The starting design was a 73-residue helical minibinder set against a nucleotidyltransferase family protein from Desulfonatronum.

Target: MIEATTIDPATMQRYRETAKRRFDALARQRDERRTKAWEVAHAAGELLRRRFHARMVWVFGSLLQDGLFHDHSDVDVAALGLRQEDILKAVAAVTSLDSDISVDLVIFEDAPKSLRQIIQAEGRPV

Starting design: SEEEEEEMMELLERIGRLIRRVPGRSDLTPRELRQVLRSLKRRMERYKDTPRLSEAVKRLMKRIIRILREILQ

In silico complex, binder last:
């Protein structure tokens, strides 16, 4: 209580203004990273379909959900129809798409049934 | 929760299967090998900070991280 009763209104307003600027800056940074993450996701989908002949590619996980994609979140991508001999080359290729945004590639046929159901129900084709 | 731990174990098993495919792959270039190993190492490092992991999960993670460090040296 002492600090609340001894802080003048001008000082409190400066605190509020500083907090707002930091919040706004963090929000802009997250928006920019989310935009880049979608660019990387689309690049991953294109790469997997054209070079590795995936029949379906989905984005799933935190990128689809507002507020869940954070500074170090991976882009979750699932691919159906990759040949077994191509899997490691596909991982290498998608990992090389961006130095900051990482792609976590899930092989749809190898995924547990529960994860396959989530991908089909909630995933976004790319 | 129990659901979260199950999801984590499934993810770690997928990573383990990828790691077991890496040795002996002569068709990967050195650059491709490094990218695969970096991806696996980064995934494992993320999961080491997941709270409330079982001891079985922790032992698996430590073994996998050690293997990756030896390969990447």
């Amino acid at each position: 209580m002492i600090e609340a009763t001894t802080i003048d209104p001008a000082t409190m307003q400066r605190y509020r203004e500083t907090a707002k600027r930091r919040f706004d800056a963090l929000a802009r940074q997250r928006d920019e990273r989310r935009t880049k993450a979608w660019e990387v996701a689309h690049a991953a989908g294109e790469l997997l379909r054209r070079r590795f002949h995936a029949r379906m590619v989905w984005v799933f996980g935190s990128l689809l959900q507002d507020g869940l994609f954070h500074d170090h979140s991976d882009v979750d991508v699932a691919a159906l129809g990759l040949r077994q001999e191509d899997i490691l080359k596909a991982v290498a290729a998608v990992t090389s798409l961006d130095s900051d945004i990482s792609v976590d590639l899930v092989i749809f046929e190898d995924a547990p049934k529960s994860l396959r159901q989530i991908i089909q129900a909630e995933g976004r084709p790319v | 929760s129990e659901e979260e731990e199950e999801e984590m174990m499934e993810l770690l098993e997928r990573i383990g299967r990828l790691i077991r495919r890496v040795p002996g792959r002569s068709d990967l270039t050195p650059r491709e090998l490094r990218q695969v190993l970096r991806s696996l190492k980064r995934r494992m490092e993320r999961y080491k900070d997941t709270p409330r992991l079982s001891e079985a999960v922790k032992r698996l993670m430590k073994r996998i991280i050690r293997i990756l460090r030896e390969i990447l040296q």

The binder's second helix lay along the target's helical L88, V91, A92 and T95, and extended arginines toward the target's acidic D74 and D104. Its first helix reached target V106, D110 and P112. All structures and effects on binding described here were computed, and none was measured. Substitutions always refer to the binder.

Round 1 tested E32S/R46K in the second helix, where E32 formed a salt bridge with target K89 and R46 another with target D74. Computed binding went down, and no reliable pose emerged. Serine cannot replace the acid's charge, although either substitution could have been responsible.

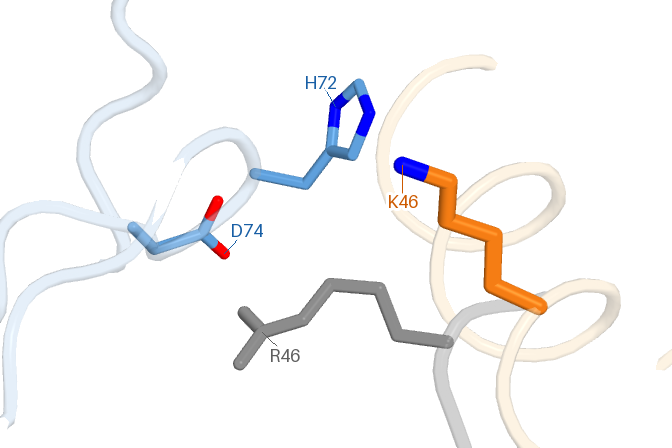
R46K overlaid on the earlier pose near target H72 and D74, with the old side chain gray, the new one orange and target residues blue. Throughout, dashed lines are the polar contacts of just the one model drawn; the text follows the consensus of the predictions, so the two can differ.

Round 2 combined L28F/R46K, replacing a loop leucine that rested against target L88. The variant underperformed in silico and could not be placed with confidence. A rigid ring may have fitted poorly there, but its effect was inseparable from the lysine's.

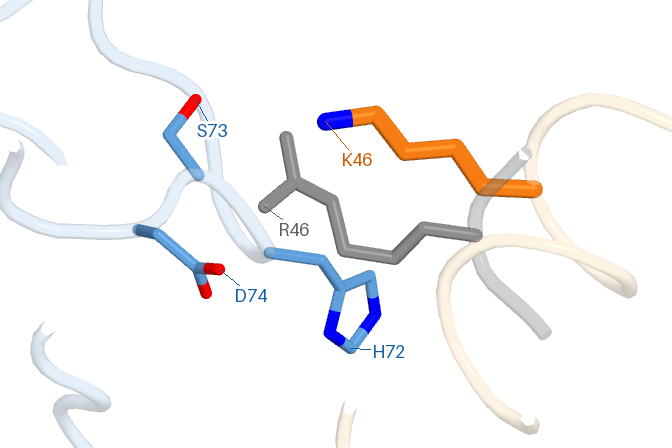
R46K overlaid on the earlier pose near target H72, S73 and D74.

In round 3, R25T/D27P altered the same loop. R25 hydrogen-bonded to the backbone of target E85 and touched L88, while the backbone of D27 bonded to target K89. The pair was expected to hurt, and the pose became uncertain. Threonine lacks arginine's reach, and proline may have distorted the loop.

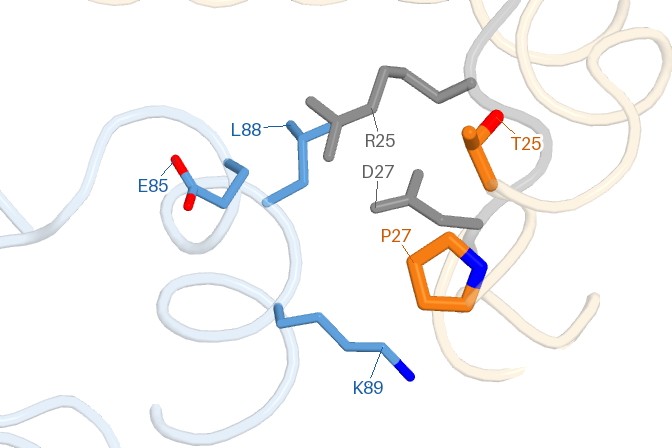
R25T and D27P beside target E85, L88 and K89.

Round 4 introduced L28W/R42M, changing the leucine on target L88 and an arginine that engaged target D74 and S102. This design was inferior by the score, with no dependable pose. Added bulk in the loop or the loss of a salt bridge could explain it.

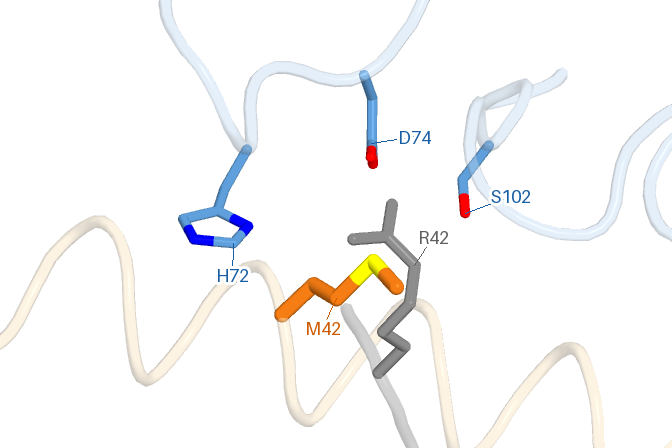
R42M overlaid on the earlier pose near target H72, D74 and S102.

Round 5 paired R21G/R46K. Alongside the change facing target D74, it removed a first-helix arginine that contacted target Q84, L88 and D110. Computed binding fell, and the placement was unresolved. Glycine offers none of those side-chain contacts and tends to destabilize helices, so the lysine was not necessarily at fault.

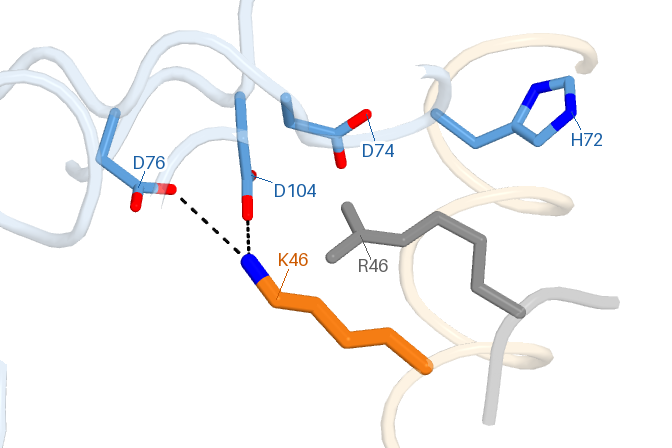
R46K near target H72, D74, D76 and D104.

Round 6 tried R25I/R31Y, at the loop arginine on target E85 and L88 and a second-helix arginine that grazed target S96. The score was essentially unchanged, and the starting design remained the running best. I25 still touched L88, and Y31 hydrogen-bonded to S96. The bond to E85 and several first-helix contacts disappeared, so gains and losses may have cancelled.

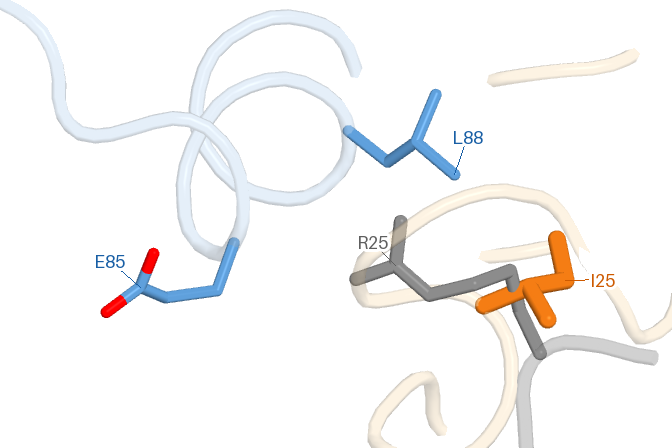
R25I beside target E85 and L88.

In round 7, V22A shortened a first-helix residue that only brushed target L88. It outperformed the start in silico and became the running best. A22 made no stable target contact, but the binder shifted. Its E3 reached target P112 and S114 and its E7 met V106, while E10, R17 and R21 lost contacts. The benefit was probably indirect, perhaps because a smaller, helix-favoring residue let the binder settle differently.

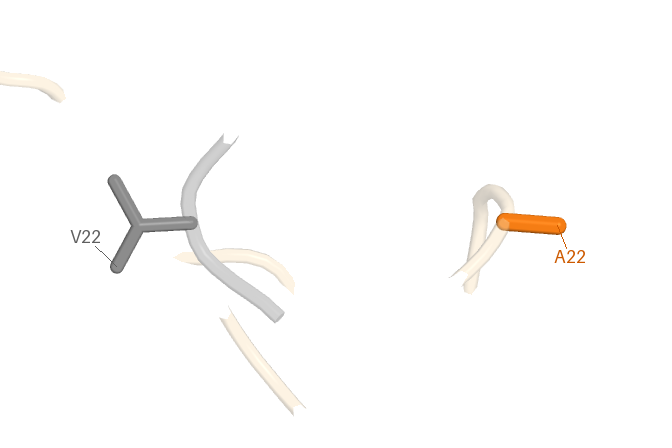
V22A with the old binder overlaid on the new pose, and no target residue near enough to draw.

Round 8 applied E3I/R43F. E3 contacted target P112 and S114, and second-helix R43 formed a salt bridge with target D104 and a hydrogen bond to the L105 backbone. Computed binding dropped sharply, leaving no credible pose. Both replacements were nonpolar, and phenylalanine could satisfy neither the acid nor the backbone of that target strand.

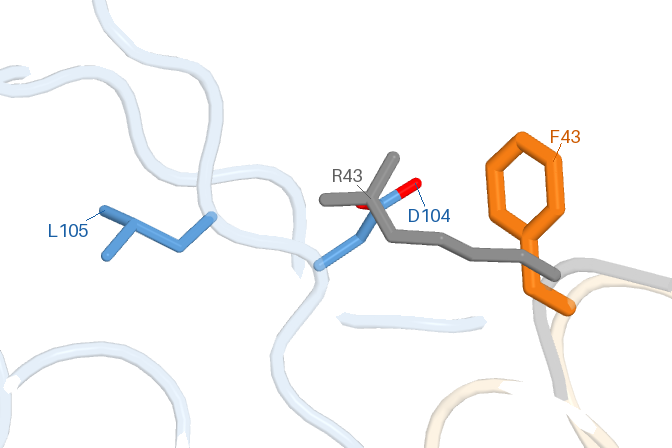
R43F overlaid on the earlier pose near target D104 and L105.

Round 9 tested Q35H/R43F, pairing the same phenylalanine with a change to the second-helix glutamine lying on target A92, T95 and S96. The result was far inferior by the score and lacked a trustworthy pose. The two rounds together cast suspicion on F43, although it was never tested alone.

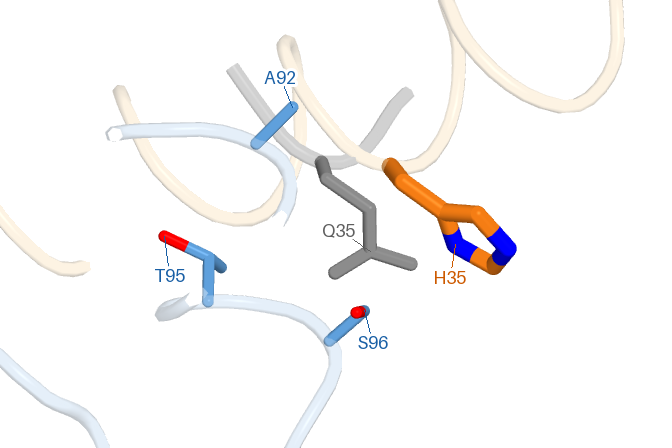
Q35H overlaid on the earlier pose near target A92, T95 and S96.

Round 10 made E10Q/Q35L. First-helix E10 sat near the like-charged target D110, and Q35 covered target A92, T95 and S96. The pair was expected to help and joined V22A in the running best. Q10 hydrogen-bonded to the D110 backbone, and L35 covered the same patch as the glutamine had. Binder R46 regained its salt bridge with target D74, while R38 let go of target D98 and S99. Relief of charge repulsion and better nonpolar packing were both plausible causes.

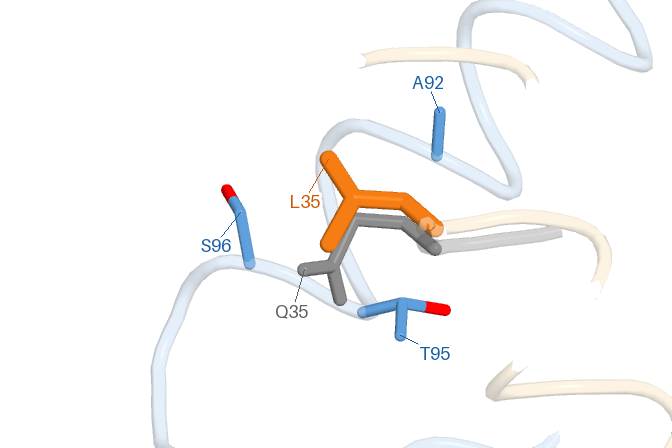
Q35L against target A92, T95 and S96.

In round 11, R43Q alone replaced the arginine paired with target D104. Computed binding went down steeply, and the binder had no well-defined placement. In this background, with arginine at position 46, a neutral amide apparently could not stand in for the salt bridge.

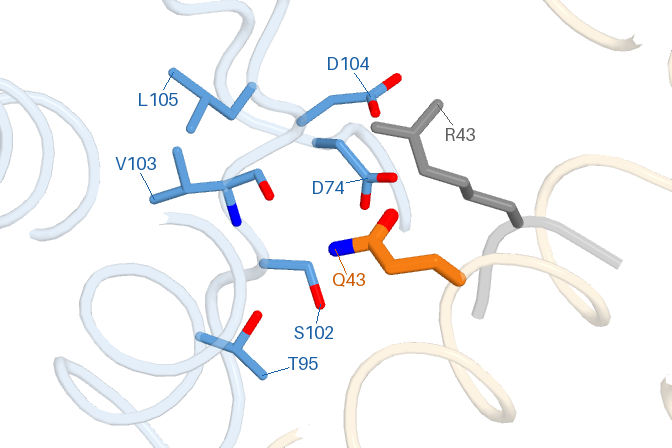
R43Q overlaid on the earlier pose near target D74, T95 and S102 through L105.

Round 12 tested L35P at the leucine on target A92, T95 and S96. It underperformed by a wide margin in silico, with no convincing pose. Proline lacks a backbone amide hydrogen and probably disrupted the binder's main contact helix.

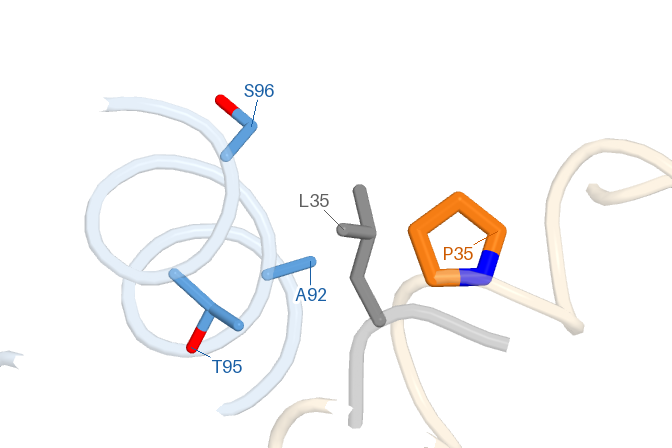
L35P overlaid on the earlier pose near target A92, T95 and S96.

In round 13, E3Q neutralized the glutamate touching target P112 and S114. Computed binding stayed about level, and the substitution was not kept. Q3 retained the hydrogen bond to S114 and leaned on target L115 in place of P112, suggesting that the charge mattered little.

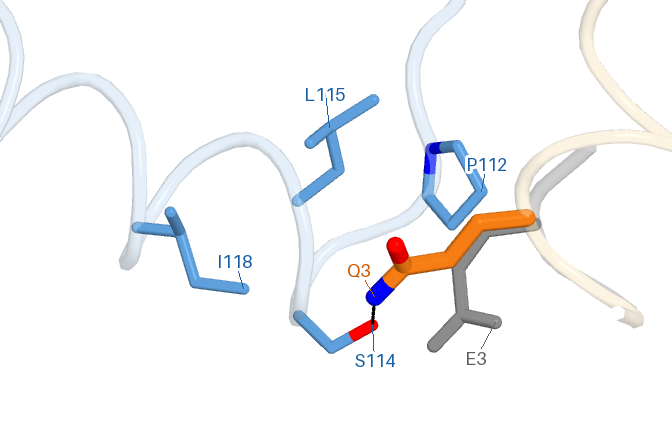
E3Q near target P112, S114, L115 and I118.

Round 14 combined R43Q/R46K. In the running best, R43 paired with target D104, and R46 with both D74 and D104. The variant was far superior by the score, and both substitutions were carried forward. In a shifted pose, Q43 lay against D104 and hydrogen-bonded to the target's L105 backbone, while K46 formed salt bridges with D76 and D104. Binder Y47 bonded to target D76 and V36 packed against target L88 and V91, as first-helix contacts fell away.

Since R43Q alone had been expected to hurt this same design, the lysine made the difference when glutamine was present. Its compact charged tip may have fitted between the aspartates and let Q43 approach the strand. R46K was never tested alone, and its earlier pairings, all retaining R43, had scored poorly.

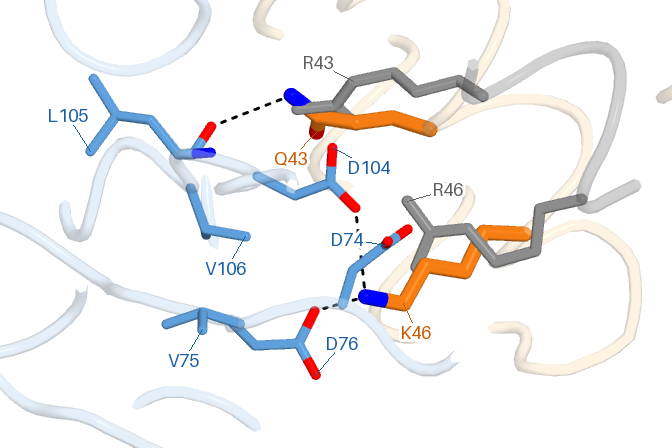
R43Q and R46K beside target D74 through D76 and D104 through V106.

Round 15 introduced K46E/L53F, changing the lysine among the target's aspartates and a third-helix leucine resting on target F60 and L115. Computed binding fell heavily, and no reliable pose remained. Repulsion between glutamate and the acidic cluster was a likely cause, though phenylalanine may also have crowded its site.

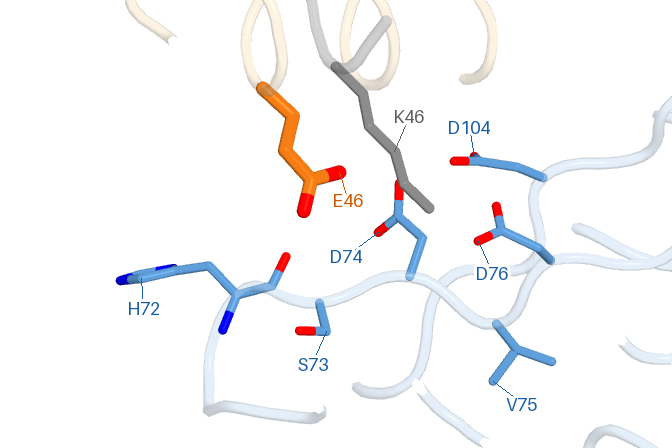
K46E near target H72 through D76 and D104.

Round 16 tested Y47K/R63N. Y47 hydrogen-bonded to target D76, and third-helix R63 engaged target Q84, I87 and D110. The pair was expected to hurt greatly. Neither new residue held a lasting target contact, and the binder moved, separating its R42 and Q43 from target D104. Asparagine was probably too short to replace R63, and lysine's charge did not recover the tyrosine's contact.

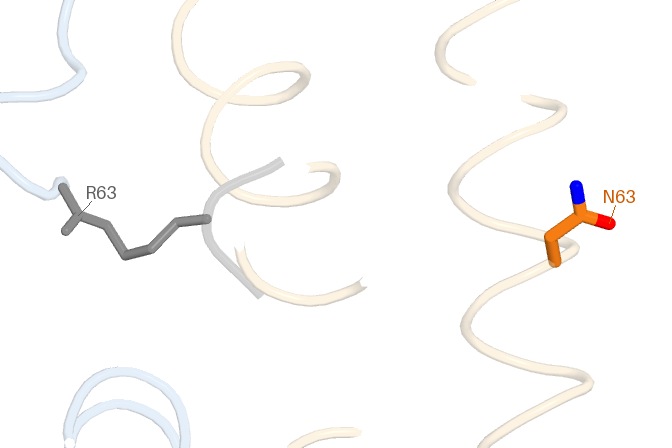
R63N with the old binder overlaid on the new pose, and no target residue near enough to draw.

Round 17 applied L28E/A56V. L28 packed against target L88 and K89, and third-helix A56 lightly touched target V106, D110, A111, P112 and L115. The variant strongly underperformed in silico and could not be confidently placed. A charge beside L88 or a branched side chain in a close-fitting space could each have been costly.

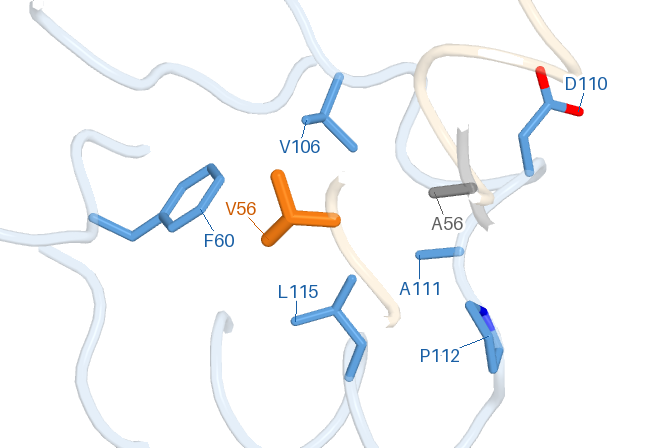
A56V overlaid on the earlier pose near target F60, V106, D110, A111, P112 and L115.

The best design overall came from round 14 and carried E10Q/V22A/Q35L/R43Q/R46K. Its computed binding was far above that of the start, and its confidently predicted interface was formed by the second and third helices and the loop preceding them.

Final design: SEEEEEEMMQLLERIGRLIRRAPGRSDLTPRELRLVLRSLKRQMEKYKDTPRLSEAVKRLMKRIIRILREILQ

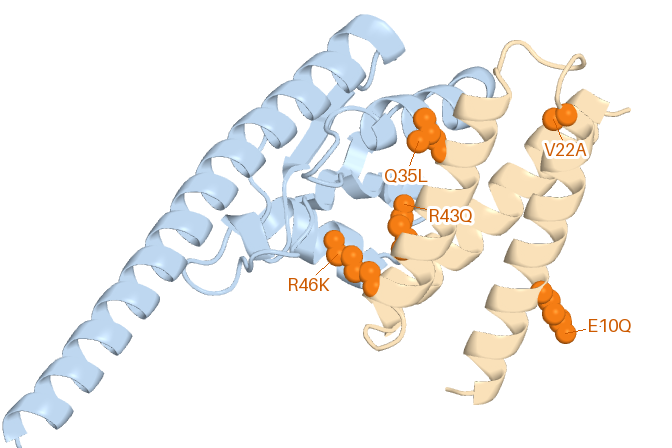
The final complex, with the target pale blue, the binder pale orange and side chains that differ from the start as orange spheres.

For this target, the predictions favored positive charge at the D74, D76 and D104 cluster, supplied by binder R42 and K46. Hydrogen-bonding side chains completed that site, with Q43 on the target's L105 backbone and Y47 on its D76. Glutamine at 43 was favored only together with lysine at 46. The target's helical face from I87 to T95 was best matched by aliphatic residues at binder positions 28, 35, 36, 64, 67 and 68, with E32 pairing with target K89. On the third helix, L53 covered target F60 and L115, and the long, basic R52, R59 and R63 reached target S114, D110 and Q84.

The predictions argued against proline in the contact helix and against acids facing the target's aspartates. Variants with a ring at binder position 43, a bulky or charged residue at 28, larger residues at 53 or 56, or a shortened side chain at 63 also scored poorly, although each of these changes was tested only alongside another substitution.